Side-chain substitutions in a nanobody designed against RsfS

The target is the bacterial ribosomal silencing factor RsfS, with the sequence: MAADAATSSAKQAPEKDPGTSEELLARIVGFLEEEKAEELVQIDLRGRSQIADYMVVCSGRSTRQVTALAEKLSDTIKQDFGRFSKMEGKAQGDWVLLDTGDVVVHIFRPEVREFYQLEKMWLPGGTAELD

The starting binder is a nanobody, with the sequence: EVQLVESGGGVVQPGGSLRLSCAASGFTLSNYFMAWYRQAAGIERELIASINNKDETSYVDSVKGRFTISRDNSENTMYLQMNSLRAEDTGLYYCARINPVTLKPEYWGQGTLVTVSS

Both chains are numbered sequentially, without an antibody numbering scheme. The site on RsfS spans strand residues E88, W95, V104, H106 and F108, helical residues from F115 to W122, and loops carrying L45, I51 and T127 to D131. All structures and binding outcomes described here are computational predictions, not measurements. Each variant is made from the best nanobody so far, called the template, and compared with it.

The first variant, V101Q/L103W, alters CDR3. Binder V101 rests against target L45, I51, V104 and W122, with a backbone hydrogen bond to H106, while binder L103 contacts target W95, H106, F108, Y116 and L118. The pair is predicted to be strongly deleterious, and no reliable binding mode emerges. Burying a polar amide or crowding in an indole could each disrupt this largely hydrophobic region.

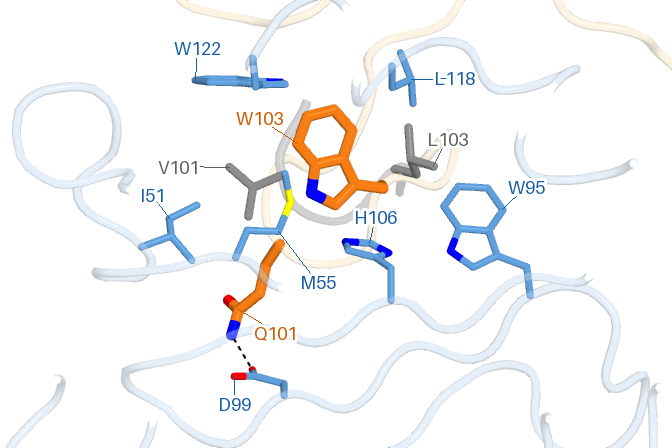
V101Q and L103W near target I51, W95, H106 and W122, with old side chains gray, new ones orange and target residues blue. Throughout, dashed lines are the polar contacts of just the one model drawn; the discussion ignores those that don't recur across predictions.

F33M/K104W replaces a CDR1 ring lying on target Y116 and M121, and a CDR3 lysine salt-bridged to target E88. It comes out behind in the prediction. Methionine keeps the ring's partners, and tryptophan touches E88 without pairing with its charge. Either the more flexible methionine or the bulky indole may be responsible.

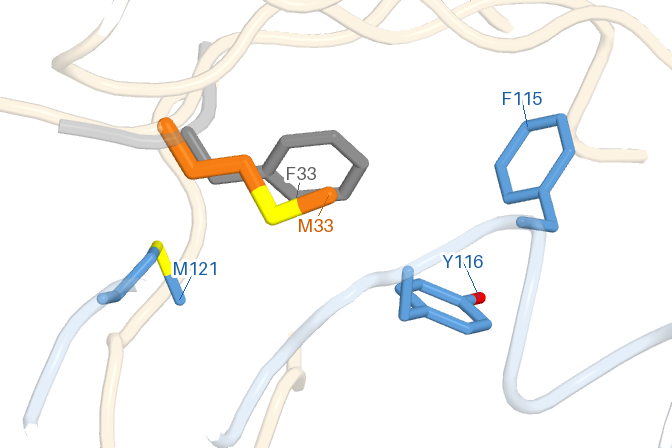
F33M beside target F115, Y116 and M121.

In S50P/N99F, the original CDR2 serine only grazes target F115, as the CDR3 asparagine does target I51. The variant falls far behind in the prediction and cannot be placed with confidence. Such slight contacts do not explain the loss, though proline, which lacks a backbone NH, might distort the nanobody itself.

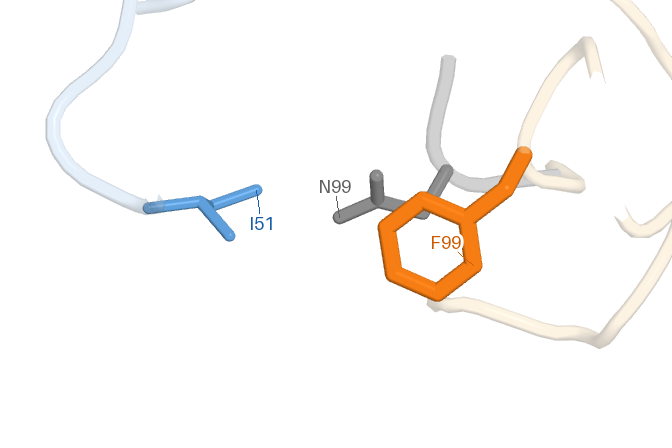
N99F beside target I51, with the variant laid onto the template's pose.

S58N/V101L/K104L changes the CDR2 serine on target F115, the valine in the pocket around target I51 and W122, and the lysine paired with target E88. The predicted effect is strongly deleterious, leaving no dependable model of the complex. Leucine branches farther from the backbone than valine and may fit the pocket poorly, but its effect is not isolated.

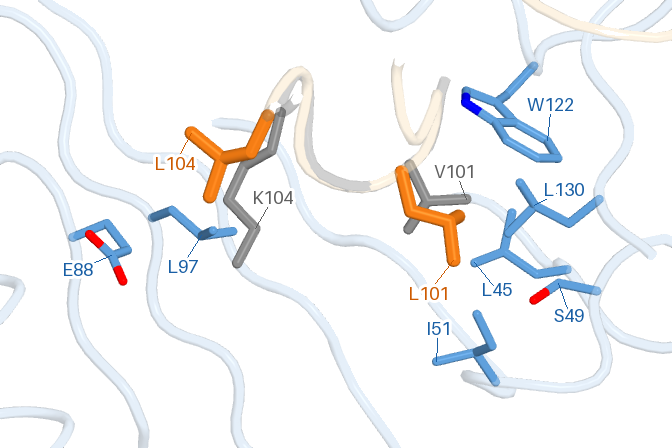
V101L and K104L with target L45, I51, E88, L97 and W122.

P100G/V101L combines that leucine with removal of the adjacent proline, which contacts target M121, W122 and L130 and hydrogen-bonds to W122 through its backbone. The prediction puts it far behind, with its orientation uncertain. Glycine may loosen CDR3, compounding any mismatch in the pocket.

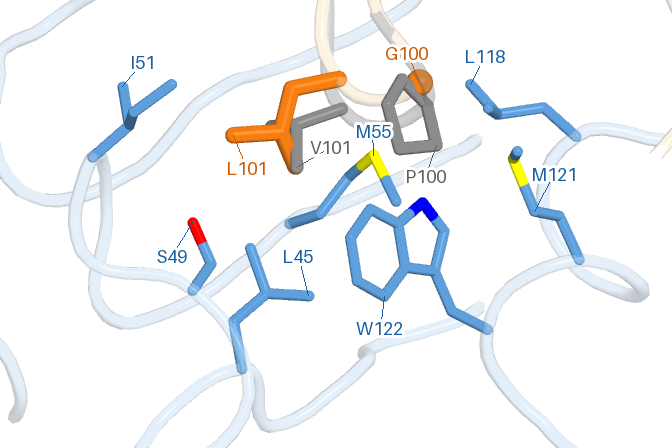
P100G and V101L among target L45, I51, M121 and W122.

F33L/P100A exchanges the ring on target Y116 and M121, and the proline on target M121, W122 and L130, for smaller aliphatic residues. It is predicted to be beneficial and becomes the template. Binder L33 retains target M121, binder A100 keeps its packing and backbone bond with target W122, and N52 of CDR2 now also reaches M121. Smaller side chains may let the loops settle more comfortably around this methionine, though neither can be credited alone.

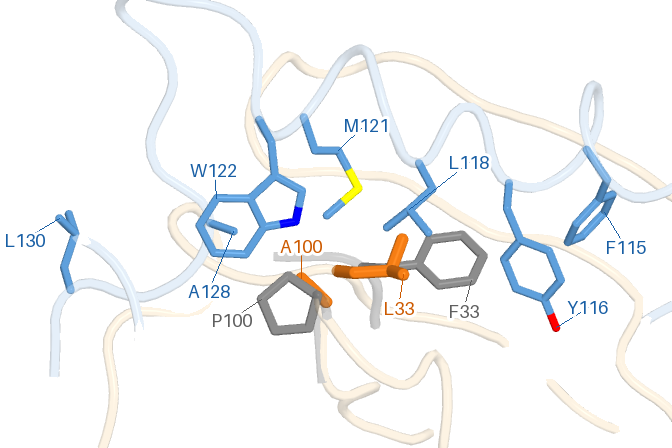
F33L and P100A with target Y116, M121, W122 and L130.

N31L/N53D/S58F involves CDR1 and CDR2. Binder N31 skims target T127 to L130, binder N53 hydrogen-bonds to the backbone of target T127, and binder S58 both touches target F115 and bonds to its backbone. This combination is predicted to be severely deleterious, and yields no trustworthy contacts. Aspartate may be unwelcome near the acidic end of RsfS, or phenylalanine too large for the serine's place.

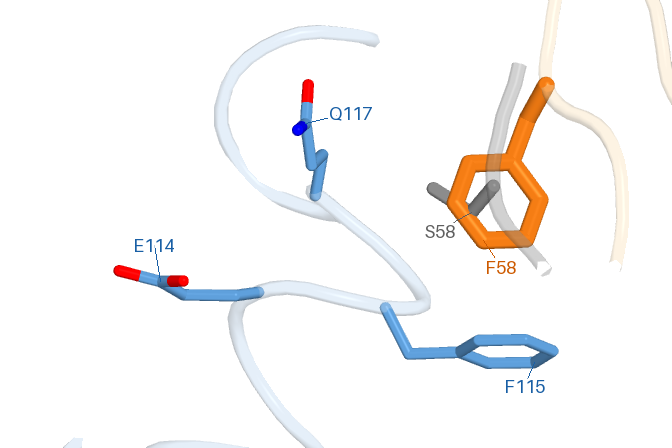
S58F near target E114, F115 and Q117.

E56N/A100P/V101L alters a CDR2 glutamate at the fringe of target Q117 and K120, the alanine on target W122, and the pocket valine. It comes out far behind in the prediction, without a credible bound arrangement. Leucine at 101 is again a suspect, as is the return to proline.

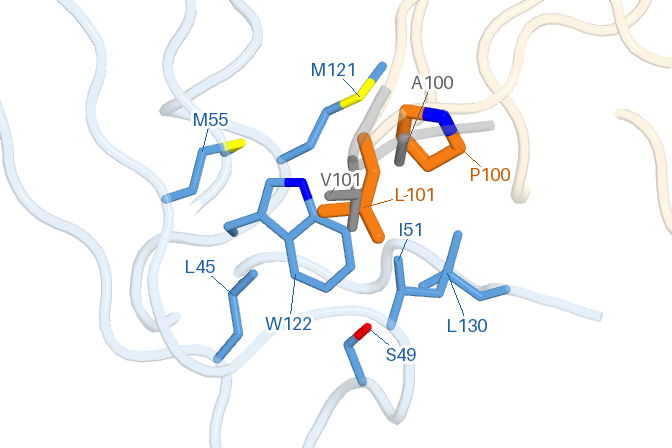
A100P and V101L with target L45, I51, M55 and W122.

A100P/V101L changes the same two neighbours of target W122 while keeping binder E56. The predicted effect is deleterious, though less severe. Proline contacts target M121, W122, A128 and L130. Leucine keeps the bond to target H106 and touches I51 and M55, but loses L45, V104 and W122, suggesting a poor fit. New hydrogen bonds from binder N31 to target E129 and binder S58 to target Q117 do not compensate. Comparison with the preceding variant implies that E56N adds a cost on this background.

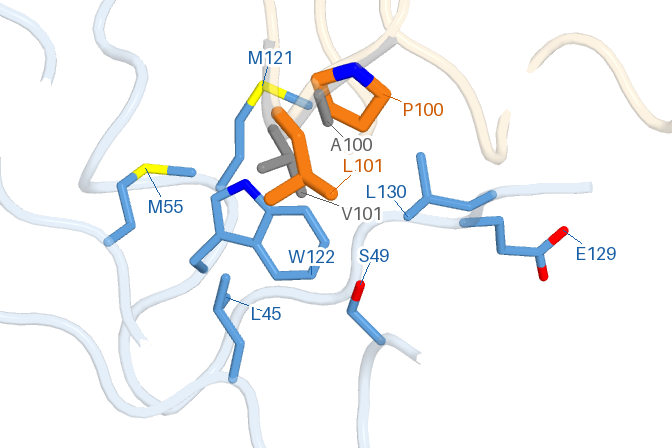
A100P and V101L near target M55, M121, W122 and L130.

E56N/N99F replaces two residues in marginal contact, the first with target Q117 and K120 and the second with target I51. The prediction leaves it far behind the template. Phenylalanine now lies against I51, while asparagine merely brushes Q117. These contacts hardly account for so large a loss, although both substitutions have appeared in other heavily penalized variants.

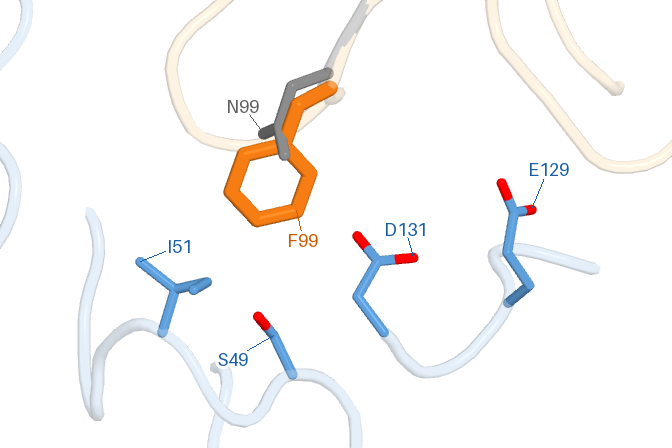
N99F with target S49, I51, E129 and D131.

L33G/S58R removes the leucine on target M121 and replaces the serine bonded to target F115. It is predicted to be deleterious. Arginine forms a salt bridge with target E114, bonds to its backbone and lies along F115 and Q117, whereas glycine scarcely reaches M121. Added polar contacts may be poor compensation for uncovering that methionine.

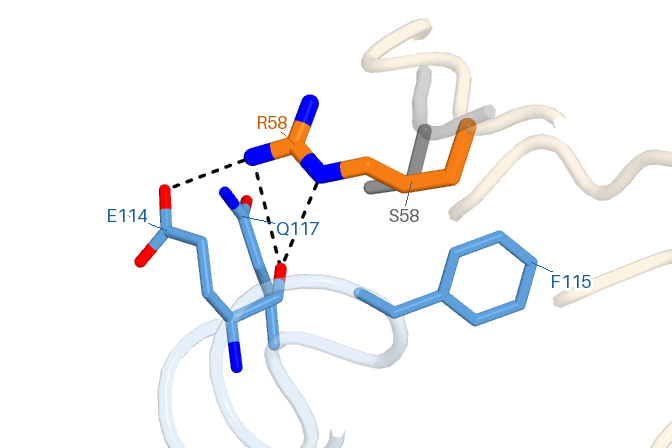
S58R beside target E114, F115 and Q117.

Y32A/E56I/V101I changes a CDR1 tyrosine resting on target E129, the glutamate near target K120, and the pocket valine. It comes out ahead in the prediction, and all three substitutions are carried forward. Binder A32 has no persistent contact, while binder I56 leans on K120, presumably along its aliphatic stem. Binder I101 preserves the contacts with target L45, I51, V104, W122 and H106. Isoleucine adds a carbon while keeping valine's β-branch, which may let it fill the pocket in a way leucine cannot.

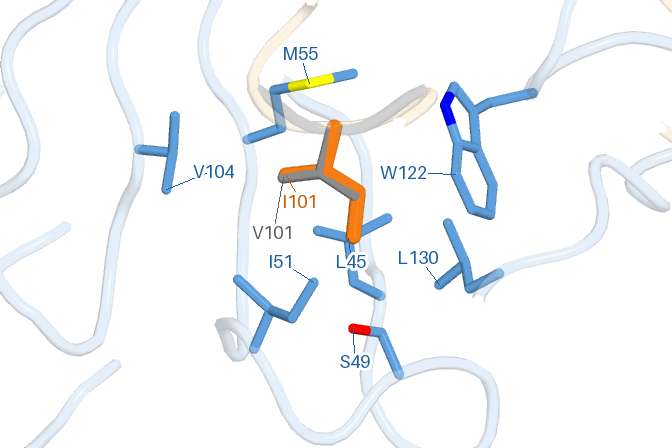
V101I among target L45, I51, V104 and W122.

In N52F/S58G/K104L, the outgoing residues are the asparagine on target M121, the serine bonded to target F115 and the lysine paired with target E88. The set is predicted to be beneficial and supplies the new template. Phenylalanine covers target M121 and A128, leucine meets target E88 and L97, and glycine retains only a trace of contact with F115. Binder I56 also gains target Q117, to which the backbone of binder T57 now hydrogen-bonds. Broader nonpolar packing and a shift of CDR2 may together outweigh the lost salt bridge.

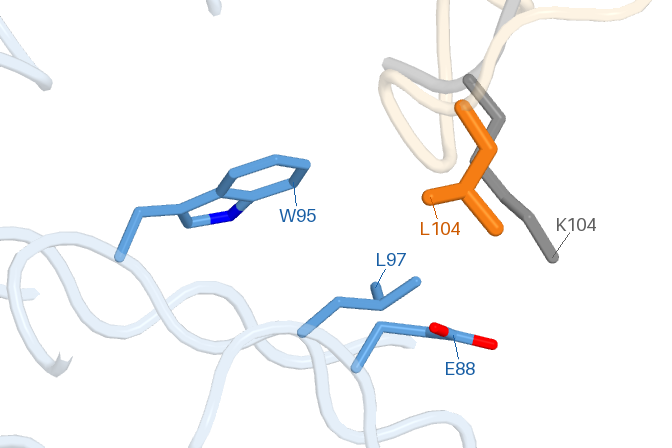
K104L beside target E88, W95 and L97.

F27Y/L33A/Y59R alters a CDR1 phenylalanine with no lasting target contact, the leucine on target M121, and a CDR2 tyrosine just reaching target F115. In the prediction it comes out behind. Positions 27 and 59 gain nothing and alanine loses M121, although binder F52 picks up target L118 and binder T102 target L97. As with glycine, the residue at 33 is probably too short.

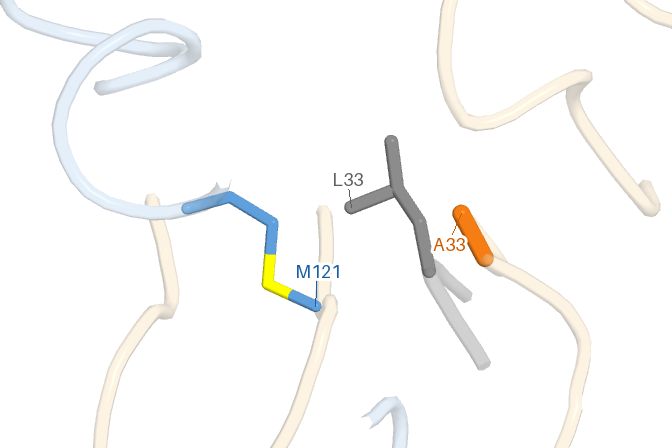
L33A beside target M121.

S30R/T57Q replaces a CDR1 serine lacking a regular partner and the CDR2 threonine whose backbone bonds to target Q117. The predicted effect is beneficial, and both join the template. Glutamine keeps the backbone bond, and arginine lightly approaches target E129 and D131. Attraction to this acidic segment is plausible, but the contacts are too faint to establish a cause.

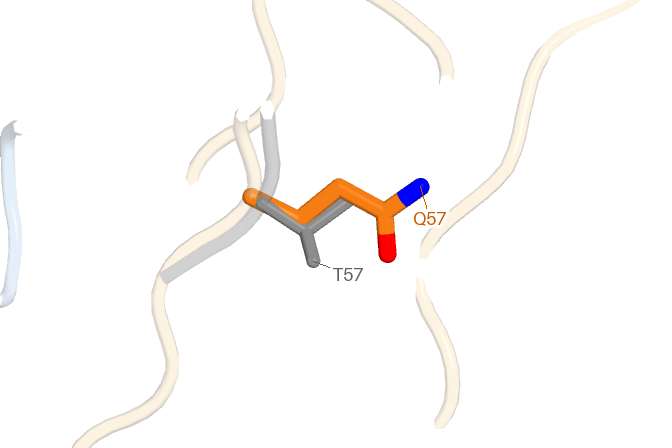
T57Q, with no target residue close enough to be drawn.

G58S/A100P/I101V restores starting residues in place of the glycine near target F115, the alanine on target W122 and the pocket isoleucine. The reversion is predicted to be deleterious. Serine hydrogen-bonds to target F115 and Q117, while proline and valine keep their predecessors' partners. No lost contact explains the result, so the difference may lie in pocket filling or loop shape.

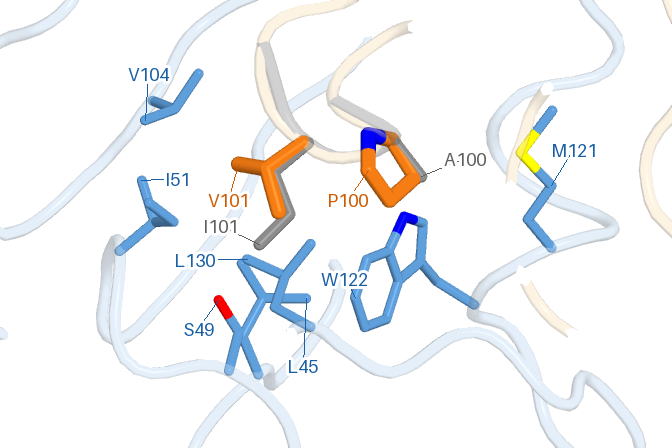
A100P and I101V with target L45, I51, V104 and W122.

F52Y/N53M/I56Q lies wholly in CDR2. In the template, the phenylalanine contacts target M121 and T127, the asparagine grazes T127, and the isoleucine spans target Q117, K120 and M121. The variant comes out far behind in the prediction. Tyrosine keeps only M121, and methionine remains marginal. Glutamine bonds to the backbone of Q117 and touches K120 but leaves M121, and binder Q57 loses its own bond to Q117. Added polarity at 52 and 56 may unsettle a patch that depends on nonpolar packing.

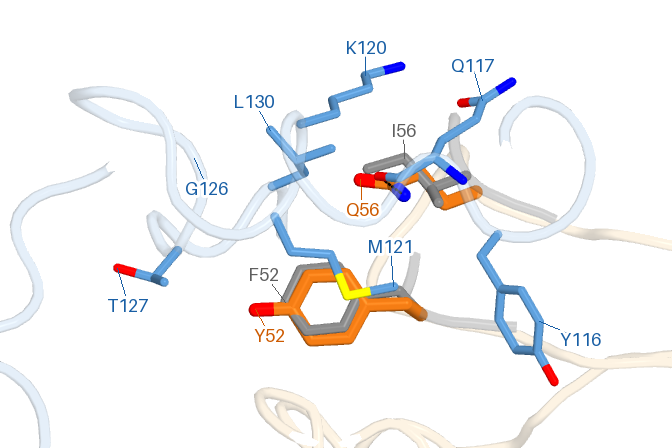
F52Y and I56Q with target Q117, K120, M121 and T127.

The best design overall carries S30R/Y32A/F33L/N52F/E56I/T57Q/S58G/P100A/V101I/K104L. It comes out far ahead of the starting nanobody in the prediction, with a confidently modelled interface.

Its sequence is: EVQLVESGGGVVQPGGSLRLSCAASGFTLRNALMAWYRQAAGIERELIASIFNKDIQGYVDSVKGRFTISRDNSENTMYLQMNSLRAEDTGLYYCARINAITLLPEYWGQGTLVTVSS

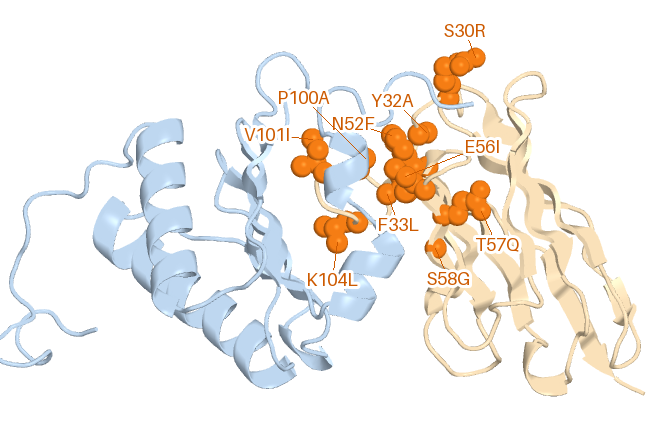
The final complex, with RsfS pale blue, the nanobody pale orange and side chains that differ from the start as orange spheres.

Against RsfS, the predictions favor a mainly hydrophobic interface supported by backbone hydrogen bonds, although preferences at single positions are inferred from substitutions made in groups. In CDR3, they favor a small alanine at 100 against target W122, and a β-branched isoleucine at 101 among target L45, I51, V104 and W122, its backbone bonded to H106. Leucine suits both 103, amid target W95, H106, F108, Y116 and L118, and 104, beside target E88 and L97. A second cluster surrounds target M121 with nonpolar side chains from binder L33, F52 and I56. Nearby, the backbone of binder Q57 bonds to target Q117, glycine is accepted at 58, and binder S50 and framework L47 cover target F115.

The predictions disfavor variants with leucine or glutamine at binder position 101, tryptophan at 103, glycine or a restored proline at 100, phenylalanine at 99, very short residues at 33, or amides at 56. Extra side-chain hydrogen bonds and salt bridges do not rescue variants that give up packing on target M121 or in the pocket beside target W122.